Mutations in a minibinder against a fatty acid-binding protein

The target, a fatty acid-binding protein from Echinostomatoidea: MTALIGEWEAVGHENLTAILAEIGTPEQVQRDVQGMRIRVTLDIQANEIFVRQSFDDKSFENTFVLGKEMQELTPDGRIVLATVTLESDIKLSHKQKHGFTETTIIRELVDDQMVTTFRIHDSTAKIYYKRIGDPQDTEKHFLHNVTDEDEEFEILSAEPE

The starting design, a 66-residue minibinder: REMSSAEMREYLMRRLQRAIRMYFRVEAAMADGADDDDEEARRRLSSLRSDLLMMIFYLVLAIIPQ

Computed backbone of the complex, before any changes:
């Protein structure tokens, strides 16, 4: 069991404002982005990891087989090749490849906080999270738990006549 | 088709700029319709605002790896 399993809420960040400004994001957008309530749910069963990212009333969910390069749809709509690796009980590496570019996201337990680091050449942006509970509503999202009901949707969608 | 790193950055920057423009258009529409009785339209605009803000956040983080 990894110490990163849990439901986490963002309580701070580092270098995010500078990055938003460097890209030329308008000040109102900078404030509104930084004002979002951000939560991350991490859960692991067998060799699979479930990741839910919540931004106020919206969420985005992915399930990965640890150590396996797989397709991931990002919240911004890219399809990337992702590899999620459990480096230790307290460290998770999430690599995303898209063409000739690669993004690395590291999630690490430091004291009682999870620190998510976005590696950006010689710069980093960090988001600090406090634990707010155990993961909730995750069982149905593991690949080994996909049911026949999920397959039935495809059949109904194909027969409009 | 695979893009070079420079092409990818330009593409993501254009998408970011479009998302920001749409974000301000949605906010303006919400302000113009604040006294409108159409609750469903208000919910849809608020939902779109949240989607755009999430998209902007993630695009910013995706652009920086260059």
């Amino acid at each position: 069991m990894t110490a990163l399993i849990g439901e986490w809420e963002a309580v701070g960040h580092e270098n995010l404002t500078a990055i938003l400004a460097e890209i030329g994001t308008p000040e109102q957008v900078q404030r509104d982005v930084q004002g979002m309530r951000i939560r991350v749910t991490l859960d692991i069963q067998a060799n699979e990891i479930f990741v839910r990212q919540s931004f106020d009333d919206k969420s985005f969910e992915n399930t990965f087989v640890l150590g396996k390069e797989m397709q991931e749809l990002t919240p911004d709509g890219r399809i990337v090749l992702a590899t999620v690796t459990l480096e230790s009980d307290i460290k998770l590496s999430h690599k995303q490849k898209h063409g000739f570019t690669e993004t690395t996201i590291i999630r690490e337990l430091v004291d009682d906080q999870m620190v998510t680091t976005f590696r950006i050449h010689d710069s980093t942006a960090k988001i600090y999270y406090k634990r707010i509970g155990d993961p909730q509503d995750t069982e149905k999202h593991f690949l080994h738990n996909v049911t026949d009901e999920d397959e039935e949707f495809e059949i109904l969608s194909a027969e409009p006549e | 088709r695979e893009m070079s790193s420079a092409e990818m950055r330009e593409y993501l920057m254009r998408r970011l700029q479009r998302a920001i423009r749409m974000y301000f258009r949605v906010e303006a529409a919400m302000a113009d319709g604040a006294d409108d009785d159409d609750e469903e339209a208000r919910r849809r605009l608020s939902s779109l605002r949240s989607d755009l803000l999430m998209m902007i956040f993630y695009l910013v983080l995706a652009i920086i790896p260059q």

The binder meets the site mainly through two helices. The second lays nonpolar side chains against target residues including Leu16, Leu20, Val33, Met36, Phe55 and Phe118, while the first runs past target Ile23, Pro26 and Val29. Target Asp32, Lys58 and Asp76 supply charged partners. All structures and outcomes here are computed, with a prediction of the interface standing in for an assay. Each mutant is built on, and compared with, the working design, meaning the best so far.

The first mutant is Ser50→Ala + Ile64→Leu. Binder Ser50, in the second helix, hydrogen-bonds to target Asp57 and touches Lys58; Ile64, in the tail, rests on target Ile19 and Ile120. According to the prediction, the pair makes the binder no better or worse at holding the target. Ala50 gives up the hydrogen bond, and Leu64 lies against target Ile19, Phe118 and Ser123. Neither mutation is kept.

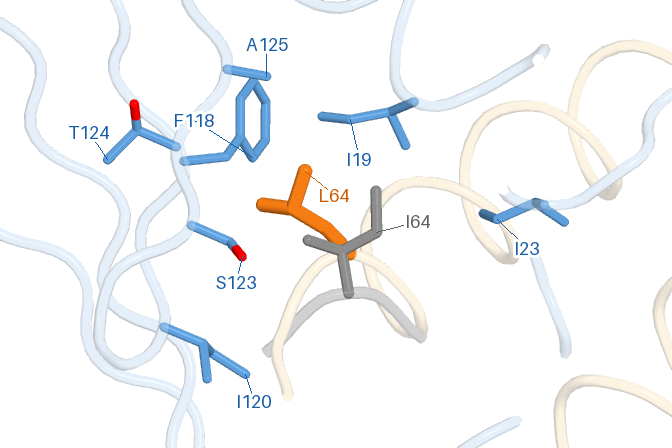
Ile64→Leu near target Ile19, Phe118, Ile120 and Ser123, with the old side chain gray, the new one orange and target residues blue. Dashes in these pictures mark polar contacts in a single prediction; the discussion ignores those that don't recur across predictions.

Two changes are made to the second helix: Asp51→Glu + Ile63→Leu. Asp51 forms a salt bridge with target Lys58, and Ile63 touches target Ile23. The predicted outcome for binding is essentially no change. Both replacements keep their neighbors, but the salt bridge disappears and a few contacts shift elsewhere. That bridge may contribute little, and the starting design stays.

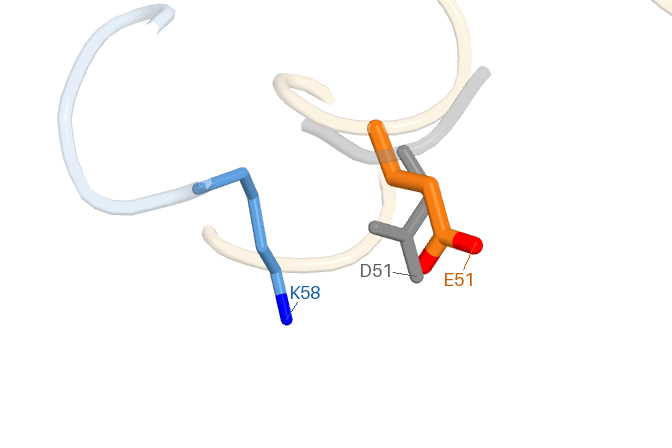
Asp51→Glu beside target Lys58.

Ile64→Leu is tried alone, replacing the side chain that meets target Ile19 and Ile120. In the model it appears inconsequential for binding. Leucine retains both partners and adds target Ser123. A nonpolar residue of the same size seems to do much the same job here, and it is not adopted.

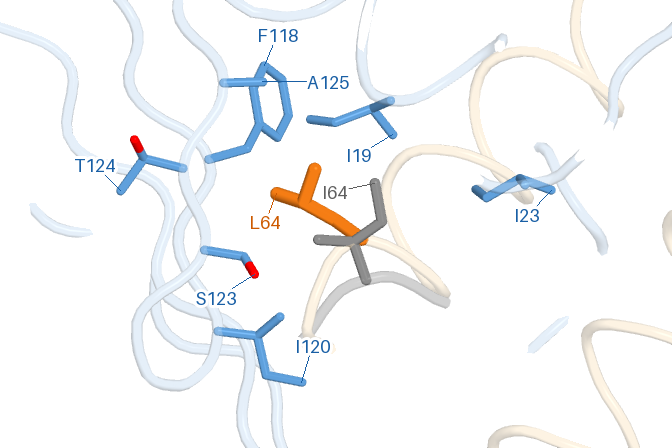
Ile64→Leu among target Ile19, Ile120 and Ser123.

Tyr58→Asn replaces a second-helix ring lying against target Pro75 and Asp76. According to the prediction, it makes the binder better at holding the target. Asn58 keeps those contacts and also touches target Phe55. No new hydrogen bond explains the gain, but a small, neutral polar group may fit beside this acidic loop more easily than a bulky ring. Asn58 enters the working design.

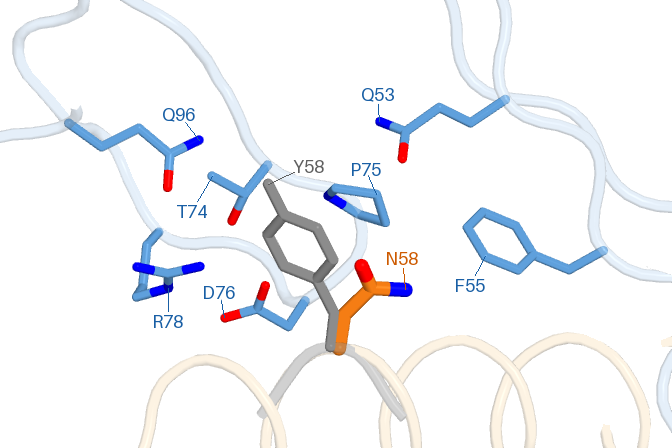
Tyr58→Asn near target Phe55, Pro75 and Asp76.

A change is made to the first helix: Leu16→His, where the leucine only grazes target Ile23. The computed outcome for binding is no real change. His16 settles against target Ile23 and Thr25 and hydrogen-bonds to the threonine. The cost of taking a polar group out of water may offset that bond. Leu16 stays.

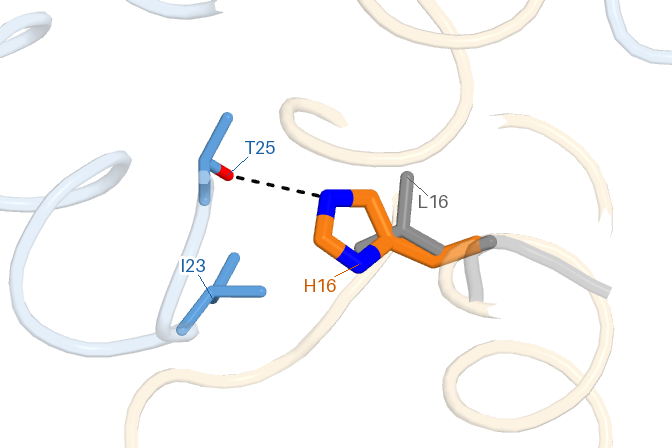
Leu16→His beside target Ile23 and Thr25.

Met8→Asn + Leu59→His alters a first-helix residue touching target His98 and a second-helix residue touching target Asp76. The pair appears detrimental to predicted binding and is dropped. Asn8 hydrogen-bonds to target His98 and Thr101, while His59 remains against Asp76. Losing nonpolar surface could outweigh the new bonds, though either mutation could be responsible.

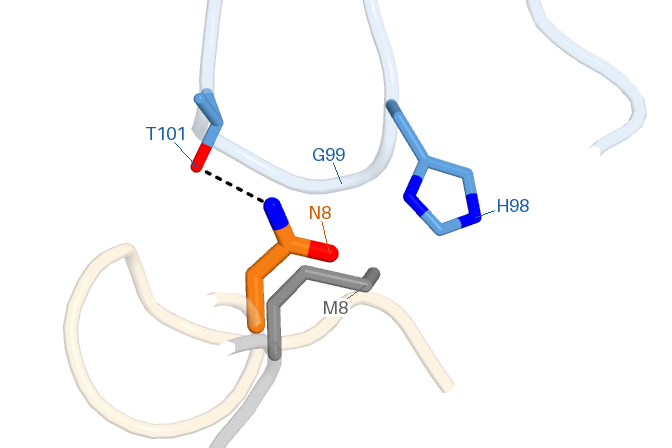
Met8→Asn near target His98, Gly99 and Thr101.

Ser5→Gly removes a first-helix side chain that just brushes target Phe100 and Thr101. According to the prediction, the binder holds the target about as well as before. Gly5 stays in faint contact with target Thr101, so there was probably little to lose. The working design is unchanged.

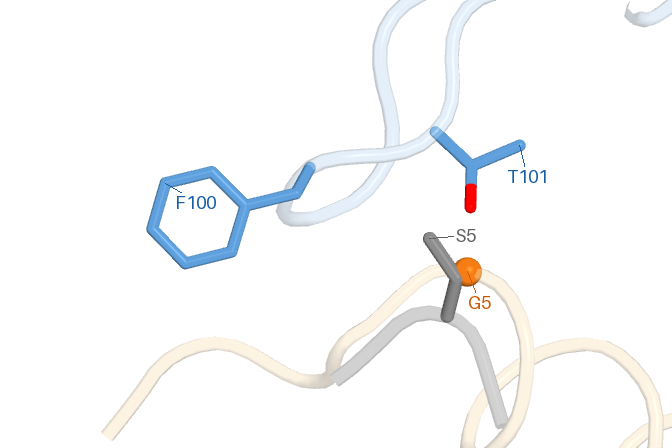
Ser5→Gly beside target Phe100 and Thr101.

Two changes are made to the first helix: Met8→Gln + Glu27→Phe. Met8 leans on target His98, and Glu27 hydrogen-bonds to target Gln28 while sitting near the like charge of Asp32. The predicted outcome for binding is a decline. Gln8 touches target His98 and hydrogen-bonds to it and to Thr101, but Phe27 finds no stable partner. The lost Gln28 bond or an exposed ring might be the cost, although Gln8 cannot be cleared. Both are discarded.

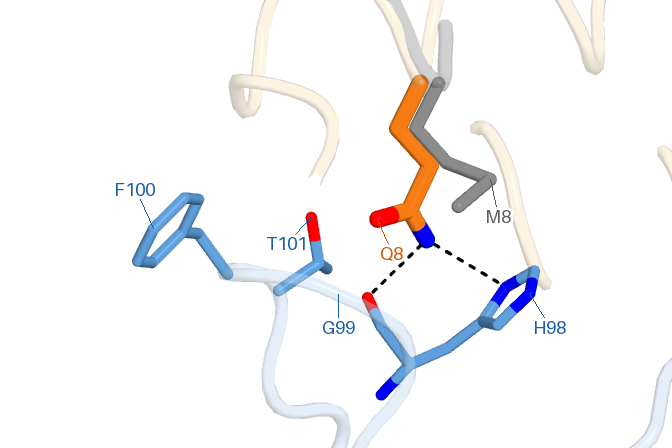
Met8→Gln near target His98 and Thr101.

Ser4→Arg lengthens a residue in the binder's opening loop that scarcely reaches target Phe100. It appears to make no difference to modelled binding. Arg4 is just as loosely engaged, which suggests that its charge mostly faces solvent. It is not kept.

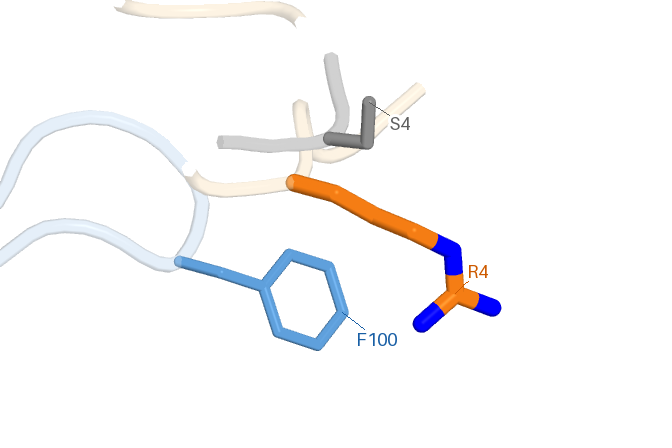
Ser4→Arg beside target Phe100.

In Asp51→Glu + Ile64→Ala, the aspartate is the salt-bridge partner of target Lys58, and the isoleucine currently rests on target Ile120 and His121. According to the prediction, the pair leaves the binder's hold about the same. Glu51 hardly reaches the lysine, and Ala64 retains only Ile120. Neither the bridge nor a large side chain at 64 seems essential in this design, which stays as it is.

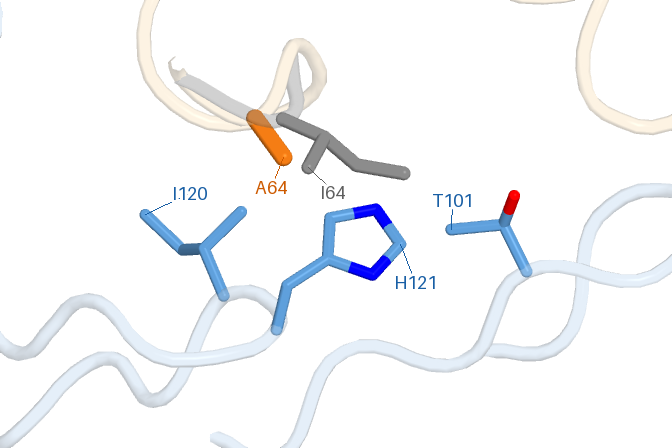
Ile64→Ala near target Ile120 and His121.

Two changes are made to the second helix: Asn58→Tyr + Ile63→Val. Asn58 touches target Phe55, Pro75 and Asp76, and Ile63 touches target Ile23. The computed outcome for binding is a decline. The restored tyrosine keeps those neighbors and even hydrogen-bonds to target Gln53, while Val63 still meets Ile23. The result agrees with the earlier preference for asparagine, though the shorter valine may contribute. The working design keeps Asn58 and Ile63.

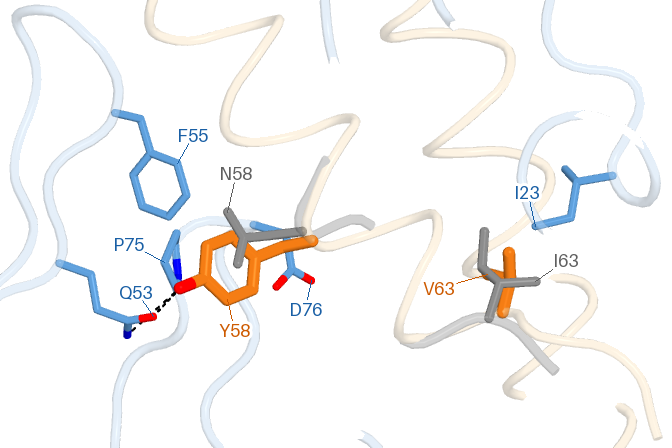
Asn58→Tyr + Ile63→Val with target Ile23, Gln53, Phe55, Pro75 and Asp76.

Arg49→Asp reverses the charge of a second-helix residue that forms a salt bridge with target Asp32. It appears severely detrimental to predicted binding. The model can no longer place the binder with confidence, so no new contacts can be read. The likely cause is that an attraction becomes a repulsion, at a target aspartate that already has binder Glu27 nearby. Arg49 stays.

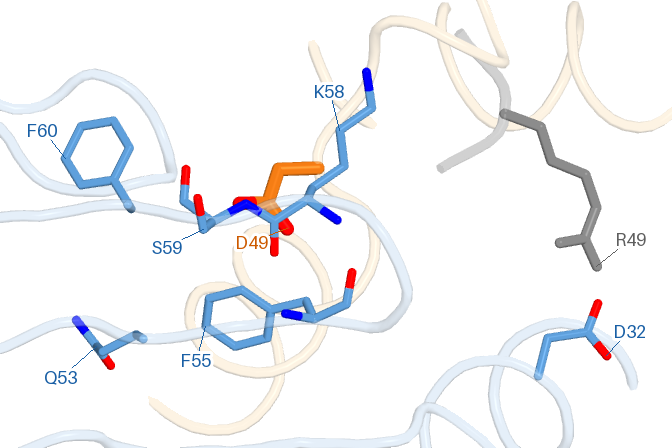
Arg49→Asp, laid onto the earlier design's pose, with target Asp32, Phe55 and Lys58.

Met54→Val shortens a second-helix side chain lying on target Phe55 and Pro75. According to the prediction, it neither strengthens nor weakens the binder's hold appreciably. Val54 keeps target Phe55 and trades Pro75 for Lys58 and Phe60, while binder Ser50 loses its bond to target Asp57. One set of nonpolar contacts seems to substitute for another, and Met54 is retained.

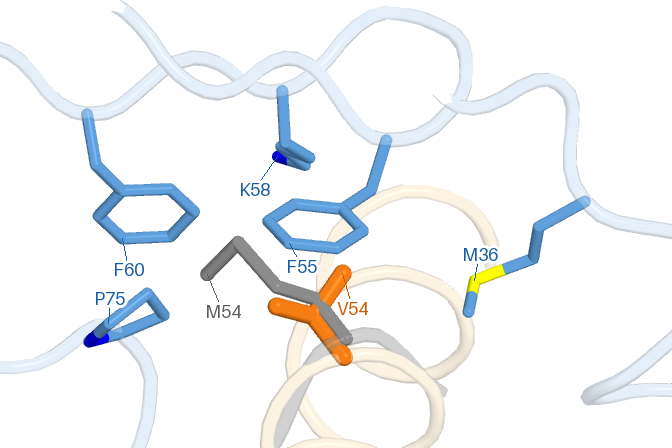
Met54→Val among target Phe55, Lys58, Phe60 and Pro75.

Two changes are made to the second helix: Ile56→Tyr + Asn58→Glu. Ile56 touches target Val29, and Asn58 sits against target Phe55, Pro75 and Asp76. The predicted outcome for binding is a decline. Tyr56 adds a hydrogen bond to target Thr25, but Glu58 brings negative charge close to target Asp76. Binder Leu12 also loses target Arg78, and binder Met13 and Ile63 lose target Ile23. Repulsion, displacement by the larger ring, or both may be at work. Neither mutation is kept.

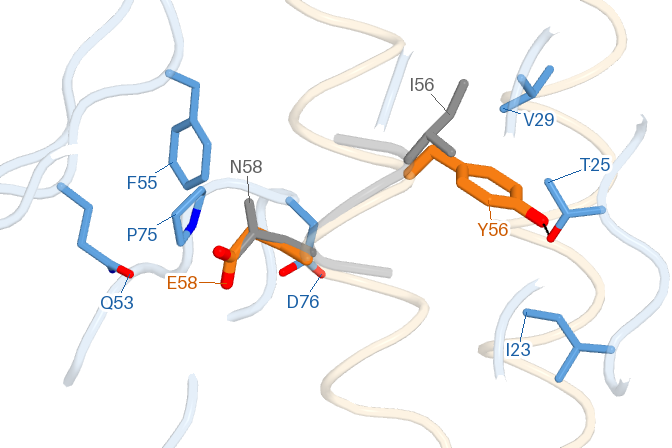
Ile56→Tyr + Asn58→Glu with target Thr25, Val29, Pro75 and Asp76.

Met8→Arg + Ile64→Leu changes residues near both ends of the binder, one touching target His98 and the other target Ile120 and His121. The pair appears beneficial to predicted binding and joins the working design. Arg8 lies along target His98 and Thr101 and hydrogen-bonds to the histidine's side chain and backbone, despite the positive charge of target Arg78 nearby. Leu64 nestles among target Ile19, Phe118, Arg119, Ile120, Ser123 and Thr124, with a backbone hydrogen bond to Ser123. Leucine alone made no difference in the starting design, but it sits differently here, so the credit cannot be divided.

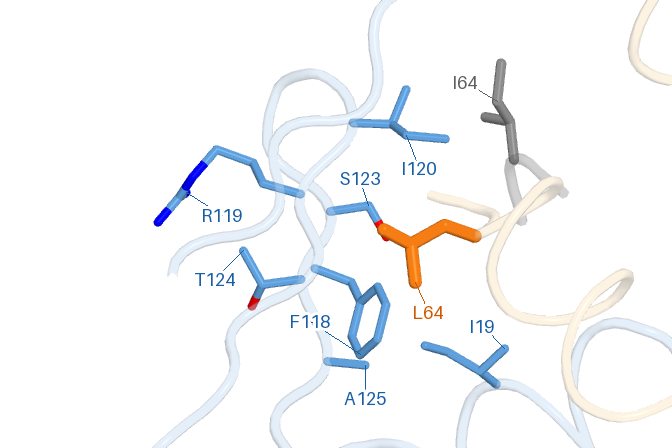
Ile64→Leu, with the old binder laid onto the new pose, among target Ile19, Phe118, Ile120 and Ser123.

Ser50→Ala, now alone, removes the hydroxyl that bonds to target Asp57 from a residue also touching target Lys58. According to the prediction, the binder is no better or worse at holding the target. Ala50 keeps only the lysine contact, suggesting that the hydrogen bond is worth little. Ser50 stays.

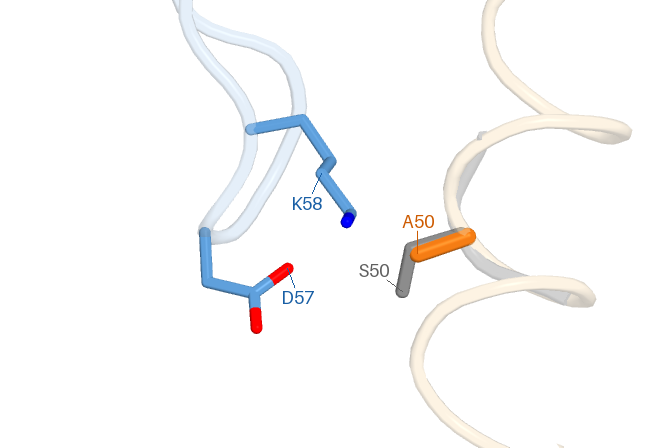
Ser50→Ala beside target Asp57 and Lys58.

Two changes are made to the second helix: Ser50→Ala + Met55→Ile. The serine meets target Asp57 and Lys58, and the methionine touches target Asp76. The computed outcome for binding is no appreciable change. Ala50 again loses its hydrogen bond, and Ile55 takes over the Asp76 contact, probably as an equivalent nonpolar filler. Neither is adopted.

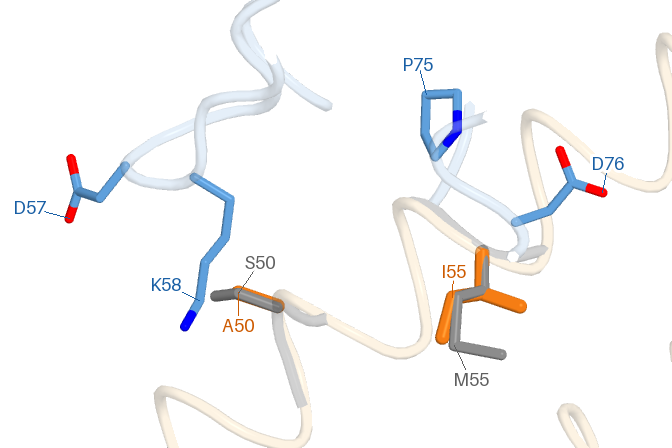
Ser50→Ala + Met55→Ile with target Asp57, Lys58, Pro75 and Asp76.

The best design overall carries Met8→Arg + Tyr58→Asn + Ile64→Leu. It is predicted to bind better than the start, with a confidently modelled interface.

Its sequence is: REMSSAERREYLMRRLQRAIRMYFRVEAAMADGADDDDEEARRRLSSLRSDLLMMIFNLVLAILPQ

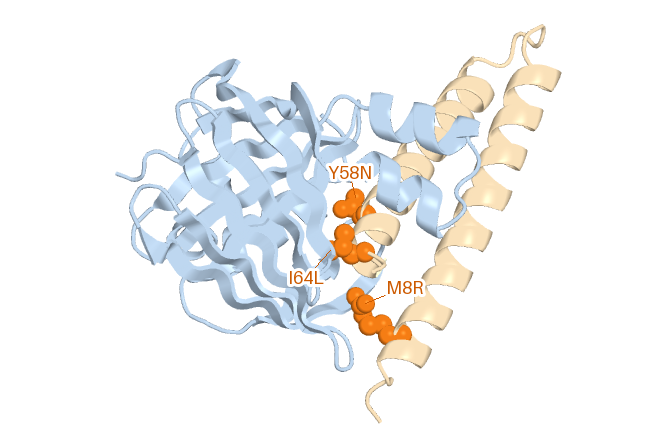
The final complex, with the target pale blue, the binder pale orange and side chains that differ from the start as orange spheres.

The predictions favor a nonpolar face on the second helix. Binder Phe57 sits among target Leu16, Val33, Met36, Ile38, Phe55 and Ile127, flanked by binder Leu53, Val60 and Leu61. In the first helix, Tyr23 and Phe24 cover target Val29, and Arg15 pairs with target Asp76. None of these was mutated, so their importance is inferred from contacts alone.

The clearest tested preferences are arginine at binder position 49, facing target Asp32, and a small, neutral asparagine at 58, beside target Pro75 and Asp76. Arg8 against target His98 and Leu64 near target Phe118 and Ile120 are favored as a pair. Binder positions 4, 5, 16, 50, 51, 54 and 55 tolerate the substitutions tried without predicted gain.

The models argue against an acid at 49 above all, and against tyrosine at 58. On the weaker evidence of paired mutations, they also discourage glutamate at 58, asparagine or glutamine at 8, histidine at 59, and aromatic rings at 27 or 56. An added hydrogen bond is a poor guide by itself, since several mutants gain one with no improvement in predicted binding.